# Mutating a minibinder against a GFA family protein

The target was a GFA family protein from Rhodobacterales, and the sequence used may represent one domain of it.

Target sequence: MSRSVTASCHCGAVRIRATLRGDHLLPSRCTCSFCRRRQAGNVSADLGSLEILSGESALRLYQFGSQTAAHYFCGTCGIYTHHKRRSDPTEIGINIGCIDGAEPWQFEPMPWNDGINHPSDASD

The binder began as an 80-residue helical miniprotein: GFYRDLGLSPEVLERIYRLAEENGDPDAARYFLNLLKQAKRAARAGNRARARRLRQAFRRRFVEYFGEDNYEELLRLADQ

Predicted starting complex, target first:
Amino acid sequence: MSRSVTASCHCGAVRIRATLRGDHLLPSRCTCSFCRRRQAGNVSADLGSLEILSGESALRLYQFGSQTAAHYFCGTCGIYTHHKRRSDPTEIGINIGCIDGAEPWQFEPMPWNDGINHPSDASD
Amino acid sequence: GFYRDLGLSPEVLERIYRLAEENGDPDAARYFLNLLKQAKRAARAGNRARARRLRQAFRRRFVEYFGEDNYEELLRLADQ
């Protein structure tokens, strides 16, 4: 059974809704260079379920490398809310720290996905 | 590895993937596998406290997501 969540940045300008790919919040982190600096735990949701409830004009996009992953953050307060994964274009990750009702400290320790040797990079 | 936990035997791995698929959430298998891998890595590095925390998190979250009976079966497979 799928679960719907709502999430927001810190200042409240950006609010989103999406359907998780599972029944429970199972946040994980990534070891890649960008993610190690951001240190956000992410939960998986379906891209097709993503609704920008408000603040679309405040959203900013960051991409690097192959530019298949897309990282979105609020341009007002800087808080990362969600990203489109490069490994699965139908999946988004949502910052567990933005999910309404979630207490991120209760999900430690989180597992880390290997982002250093990611198989979607180039000639793999 | 250095100590026996659930291990990473083909039987344990296959059961975790099957349960995740039956729940309609194949990504859950990667989540739980990564907890086991990190516990093994912590144990090999001599960080027994971290290894224990990761195993406890595995048990609690696995039971919550897949149920106690499935966790007990996983333990049985790991002991063979």

The binding site consisted mostly of loops and drew on two stretches of the target, one from Arg21 to Pro27 and the other from Gln106 to Asn113. The starting binder faced them with its second and third helices and a neighboring loop. All structures and outcomes here are computational predictions, and none comes from an assay. Each design was made by mutating the running best, initially the starting binder, and was then compared with it.

## 1. Tyr31 to Arg

Tyr31, in the binder's second helix, rested against the target's Leu26 and Pro111. Mutating it to Arg was predicted to make the binder bind far worse, and the starting design remained the running best.

The mutant could not be placed reliably on the target, so its contacts were unknown. A flexible, charged side chain was probably a poor substitute for a ring lying against nonpolar leucine and proline.

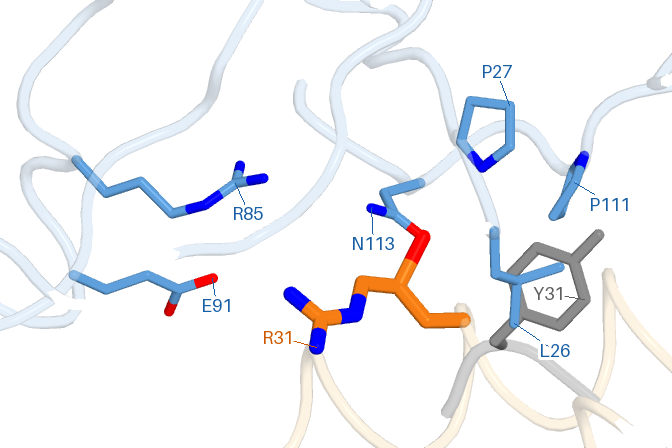
Binder Tyr31 to Arg, with the old side chain in gray, the new one in orange, and target residues including Leu26, Pro27 and Pro111 in blue. Each close-up shows one of several predicted models, with close polar atoms joined by dashes; the description keeps to bonds found in a majority of the models.

## 2. Leu35 to Arg

One helical turn along, the binder's Leu35 also touched the target's Pro111. The prediction suggested that Arg here would render the binder far less potent than the running best, so Leu stayed.

Again, no dependable arrangement of the complex emerged. The likely difficulty was the cost of stripping water from a charged group to set it against a proline ring.

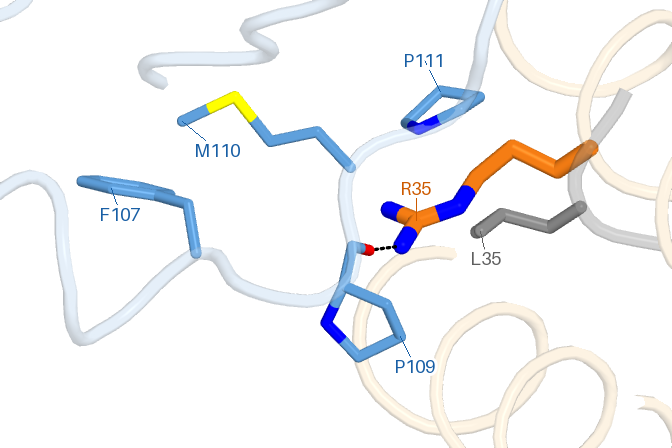
Binder Leu35 to Arg, beside target Phe107, Pro109, Met110 and Pro111.

## 3. Gln38 to Asn

The binder's Gln38, further along the second helix, lay against the target's Pro111 and Trp112 and hydrogen-bonded to the Trp112 backbone. When Gln38 to Asn was modeled, the complex was stabilized, and this design became the running best.

Asn38 kept the backbone hydrogen bond but gave up the packing. Asn carries the same amide on a shorter arm, so it may have made that bond with less loss of flexibility, although the contacts alone did not explain the gain.

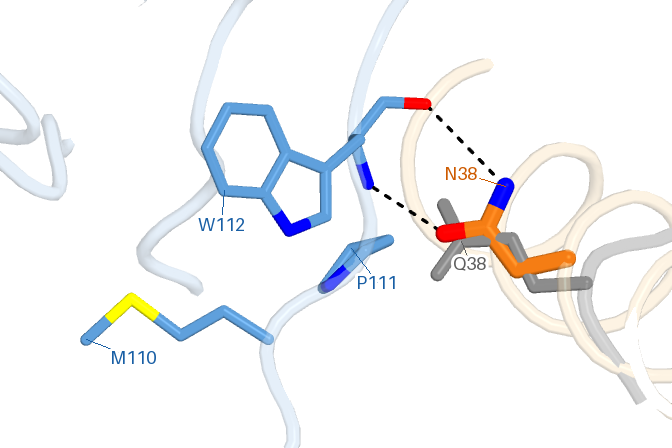
Binder Gln38 to Asn, beside target Met110, Pro111 and Trp112.

## 4. Arg61 to Phe

From the binder's third helix, Arg61 hydrogen-bonded to the target backbone at Phe107, Glu108 and Pro109. Replacing it with Phe made predicted binding worse, and the mutation was dropped.

The new ring leaned on the target's Phe107 but could donate no hydrogen bonds. Aromatic packing apparently did not make up for losing a charged group well suited to backbone carbonyls.

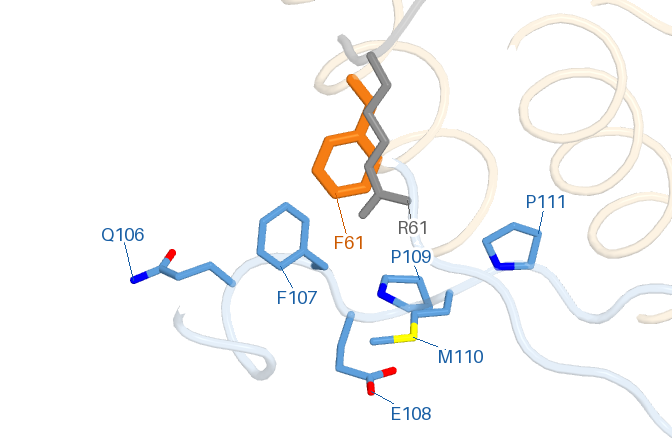
Binder Arg61 to Phe, with the target stretch from Gln106 to Pro111.

## 5. Tyr31 to Ile

This design put Ile in place of the binder's Tyr31, whose ring contacted the target's Leu26 and Pro111. The binder was expected to be far less potent than the running best, and Tyr was retained.

The prediction did not settle on a trustworthy binding position. Hydrophobicity alone seemed insufficient here, perhaps because short, branched Ile lacks the reach and flat face of Tyr.

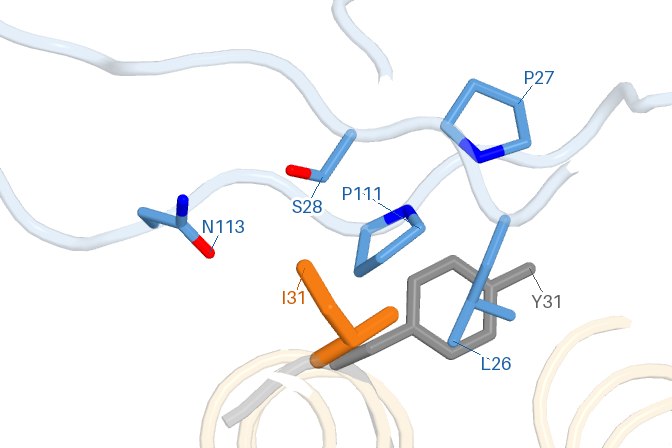
Binder Tyr31 to Ile, near target residues including Leu26, Pro27 and Pro111.

## 6. Arg61 to Gln

The binder's Arg61, bonded to the target backbone from Phe107 to Pro109, was next changed to Gln. The modeled complex was destabilized, leaving the running best unchanged.

Gln61 only grazed the target's Leu26 and Pro109. Gln can donate hydrogen bonds, but it is shorter than Arg and neutral. Together with the Phe result, this suggested that the position needed reach, positive charge or both.

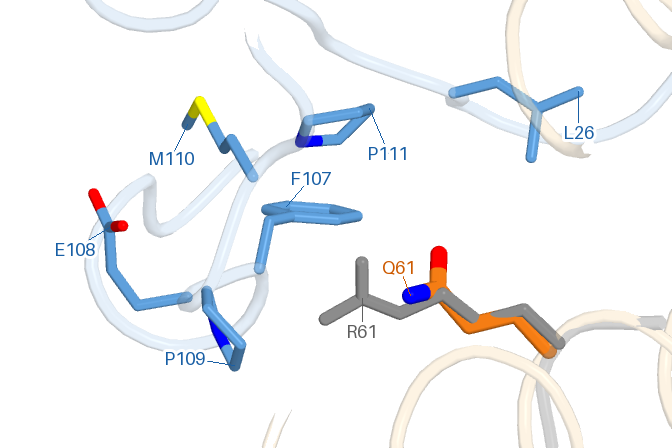
Binder Arg61 to Gln, with target Leu26 and the stretch from Phe107 to Pro111.

## 7. Glu64 to Lys

Glu64, in the binder's third helix, sat against the target's His24. Mutating it to Lys made no appreciable difference to predicted binding, so Glu was kept.

Lys64 touched the same histidine. Since opposite charges performed alike, this contact probably owed little to electrostatics.

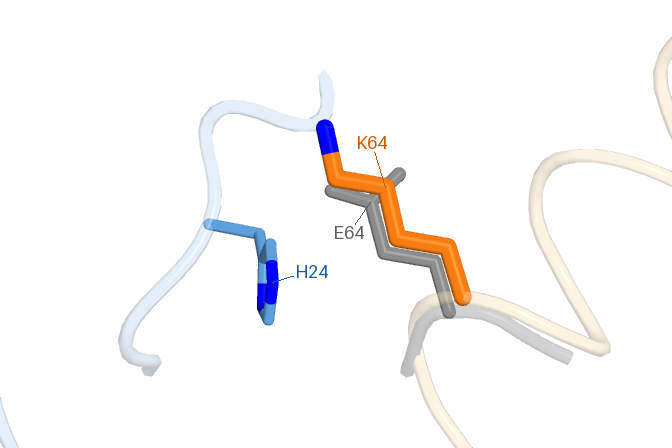
Binder Glu64 to Lys, beside target His24.

## 8. Arg50 to Gln

The binder's Arg50, also in the third helix, made only glancing contact with the target's Trp112. With Gln there, the binder was predicted to be about as potent as the running best, and the mutation was not carried forward.

Gln50 just brushed the target's Pro109. The position seemed too peripheral for either side chain to contribute much.

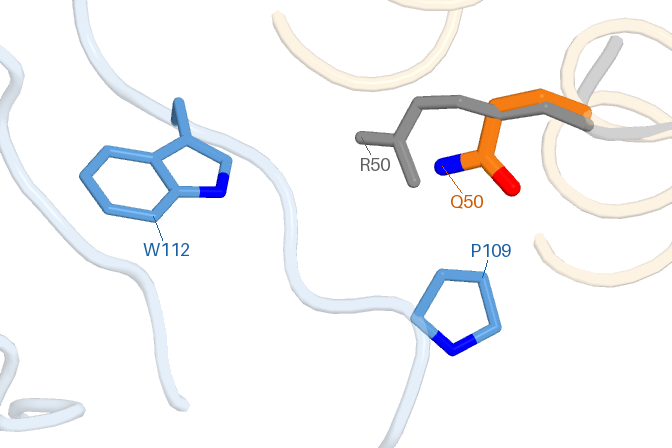
Binder Arg50 to Gln, with target Pro109 and Trp112.

## 9. Asp25 to Glu

Asp25 lay in the binder loop before the second helix and, in the running best, touched the target's Arg21. Modeling Asp25 to Glu gave a more stable complex. The new running best carried both Glu25 and Asn38.

Glu25 rested against the target's Gly22 and His24 and hydrogen-bonded to the backbone of Asp23 and His24. The extra methylene probably let the carboxylate reach those backbone groups, outweighing repulsion from the nearby Asp23 side chain.

Elsewhere, binder Pro26 gained contact with target Arg21, binder Asn34 packed against target Asn113, and binder Tyr65 hydrogen-bonded to the backbone of target Leu25. Binder Glu64 lost its contact with target His24.

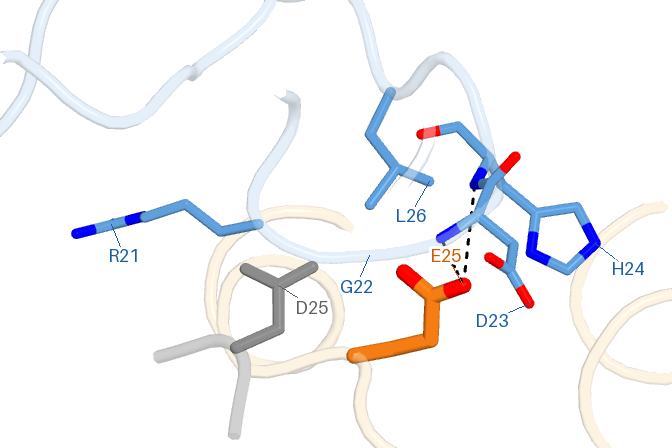
Binder Asp25 to Glu, with target Arg21, Gly22, Asp23, His24 and Leu26.

## 10. Tyr31 to Trp

The binder's Tyr31, still lying against the target's Leu26 and Pro111, was exchanged for Trp. This made the computed binding worse, and Tyr stayed.

Trp31 kept both contacts and added a hydrogen bond to the backbone of target Pro27, while binder Arg61 gained packing against target Phe107. These contacts did not explain the decline, though the bulkier ring may have fitted less comfortably.

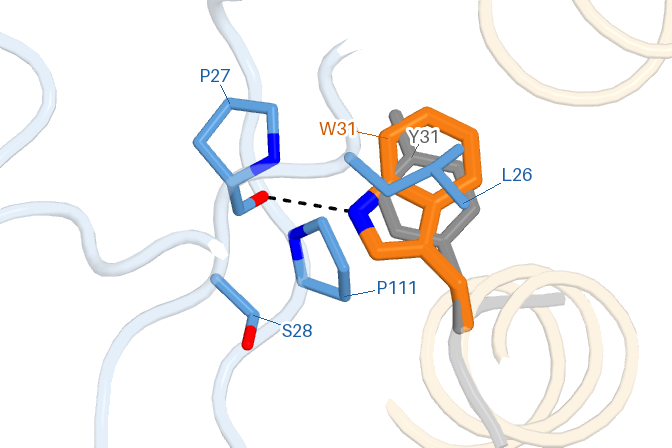
Binder Tyr31 to Trp, beside target Leu26, Pro27, Ser28 and Pro111.

## 11. Leu35 to Tyr

The binder's Leu35, in contact with the target's Pro111, was mutated to Tyr. The prediction indicated a more potent binder, and Tyr35 joined Glu25 and Asn38 in the running best.

Tyr35 covered the target's Met110 as well as Pro111 and hydrogen-bonded to the Pro109 backbone. Binder Arg61 exchanged its bonds to the target backbone at Glu108 and Pro109 for a bond at Gln106 and packing against Phe107. Tyr probably suited this patch by offering a broad ring and a hydrogen-bond donor without the charge that Arg had brought to position 35.

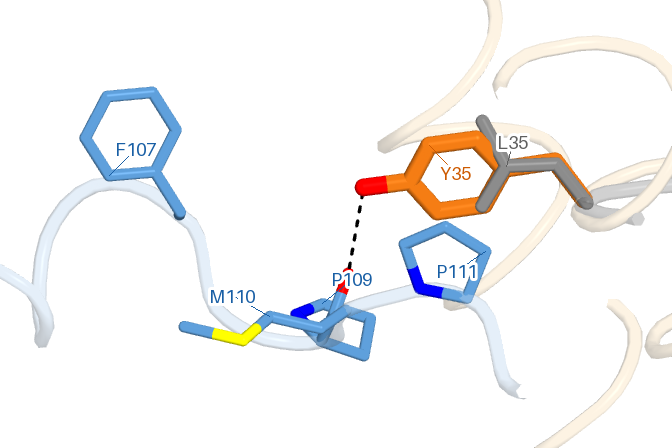
Binder Leu35 to Tyr, beside target Phe107, Pro109, Met110 and Pro111.

## 12. Tyr31 to Ile

The binder's Tyr31 now touched the target's Pro27 along with Leu26 and Pro111. When Ile was modeled in this updated background, the complex was greatly destabilized, and the mutation was again discarded.

Ile31 contacted the target's Leu26 and Ser28 but neither proline. Binder Phe32, Asn34 and Arg53 picked up contacts, while binder Glu25 lost its hold on target His24 and binder Pro26 left target Arg21. The smaller side chain apparently could not bridge the two stretches of the site.

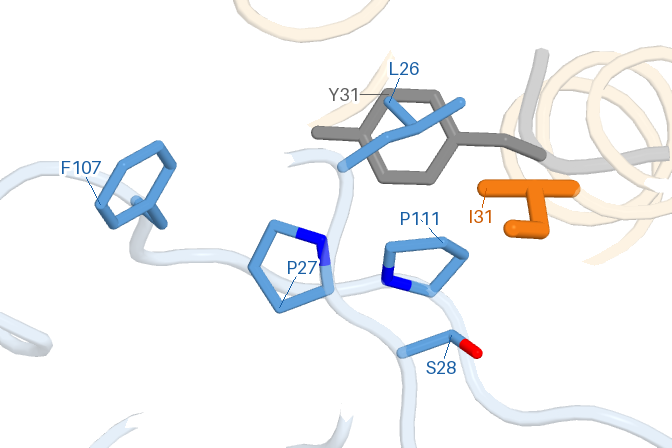
Binder Tyr31 to Ile, with target Leu26, Pro27, Ser28, Phe107 and Pro111.

## 13. Asp27 to Leu

Asp27, early in the binder's second helix, formed a salt bridge with the target's Arg21 and sat near the similarly charged target Glu91. Leu here was predicted to render the binder far less potent than the running best, so Asp remained.

Leu27 still touched Arg21 but could not pair with its charge, and binder Pro26 lost contact with that arginine. The salt bridge seemed to be worth much more than any relief from repulsion by Glu91.

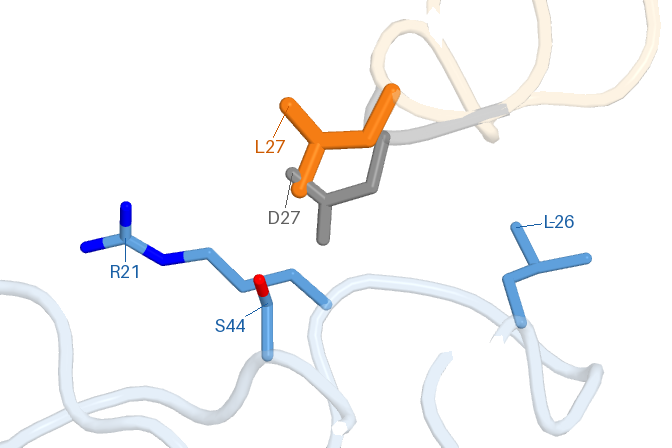
Binder Asp27 to Leu, with target Arg21, Leu26 and Ser44.

## 14. Asn34 to Trp

Midway along the second helix, the binder's Asn34 hydrogen-bonded to the target's Asn113. Changing it to Trp made predicted binding far worse, and the design was set aside.

Trp34 lay against the target's Met110, Pro111 and Trp112 and bonded to the Trp112 backbone. However, the bond to Asn113 was gone, the binder shifted on the target, and its Glu25 lost contact with target His24. Making room for the large ring probably disturbed the fit elsewhere.

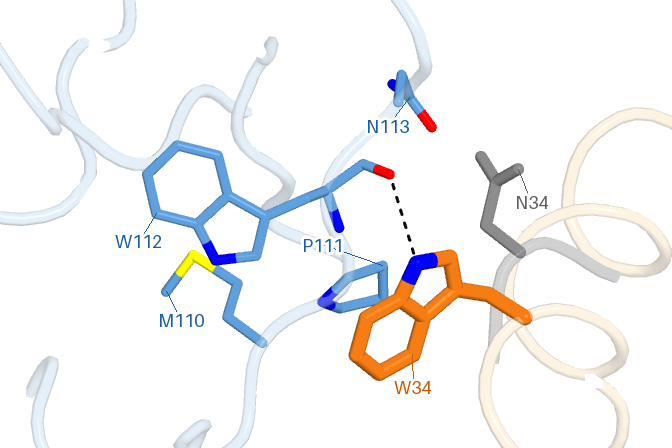
Binder Asn34 to Trp, beside target Met110, Pro111, Trp112 and Asn113.

## 15. Tyr31 to Phe

This mutation removed only the hydroxyl from the binder's Tyr31, which rested on the target's Leu26, Pro27 and Pro111. The modeled complex was strongly destabilized, and Tyr was kept.

Phe31 preserved those contacts, and binder Asn34 gained contact with target Trp112. As with Ile, though, binder Glu25 and Pro26 parted from target His24 and Arg21, respectively. The local contacts did not explain so large a loss, since no hydrogen bond to the target had been seen for the hydroxyl. A polar group on the ring may have helped seat the binder, which would fit Trp being the least damaging replacement.

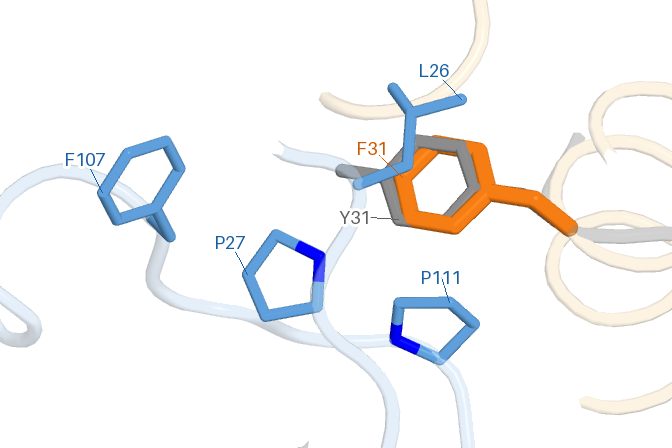
Binder Tyr31 to Phe, with target Leu26, Pro27, Phe107 and Pro111.

## 16. Arg61 to Lys

In the running best, the binder's Arg61 hydrogen-bonded to the backbone of target Gln106 and leaned on target Phe107. Lys in its place left predicted binding about the same, so Arg stayed.

Lys61 kept the Phe107 contact without the hydrogen bond. A long, positive side chain may have mattered more than that particular bond, although the neutral Phe and Gln had been tried before the contacts at this position rearranged.

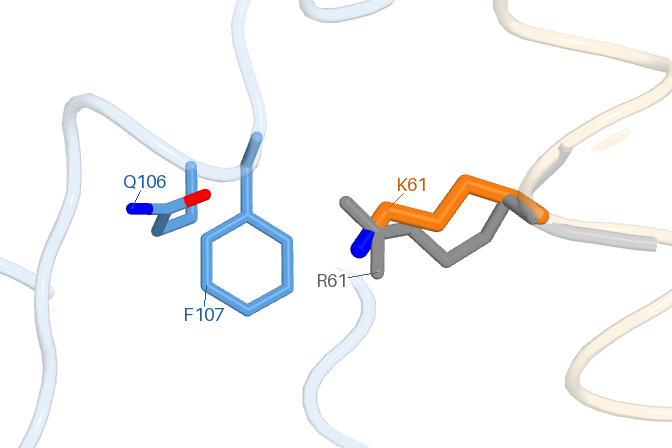
Binder Arg61 to Lys, beside target Gln106 and Phe107.

## What this target wants from a binder

The best design overall was design 11, which combined Asp25 to Glu, Leu35 to Tyr and Gln38 to Asn. It was predicted to bind far better than the starting binder, and its interface was modeled with confidence.

Final sequence: GFYRDLGLSPEVLERIYRLAEENGEPDAARYFLNYLKNAKRAARAGNRARARRLRQAFRRRFVEYFGEDNYEELLRLADQ

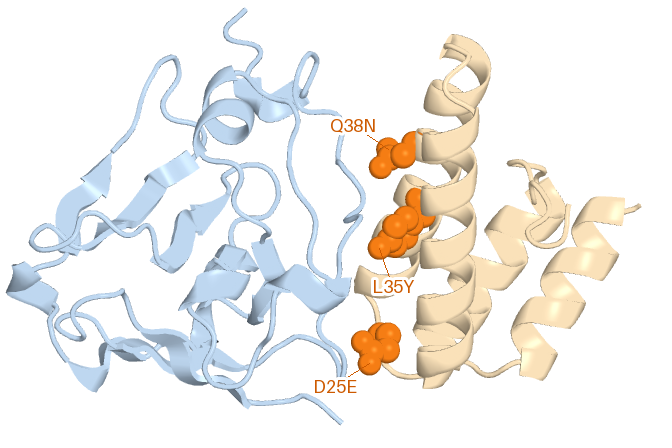
The whole final complex, with the target in pale blue, the binder in pale orange, and side chains that differ from the start as orange spheres.

The predictions favored Tyr at binder positions 31 and 35. The first spanned the target's Leu26, Pro27 and Pro111, and the second covered Met110 and Pro111 while bonding to the Pro109 backbone. Binder Ala28, Leu54, Ala57 and Tyr65 added packing around target Leu26 and Pro109, but were never varied.

Around this center, the predictions favored polar side chains of suitable length, often directed at the target's backbone. Binder Glu25 reached the backbone of target Asp23 and His24, and binder Asn38 that of target Trp112. Binder Asp27 paired with target Arg21, and binder Asn34 with target Asn113. Binder position 61 did best with a long, positive side chain, either Arg or Lys, while positions 50 and 64 tolerated the mutations tried.

On the binder, the predictions argued against Arg at 35, Leu in place of the acid at 27, bulky Trp at 34, Phe or Gln at 61, and every replacement tried for Tyr31, even Phe. Extra contacts alone did not ensure better predicted binding, as Trp showed at both 31 and 34.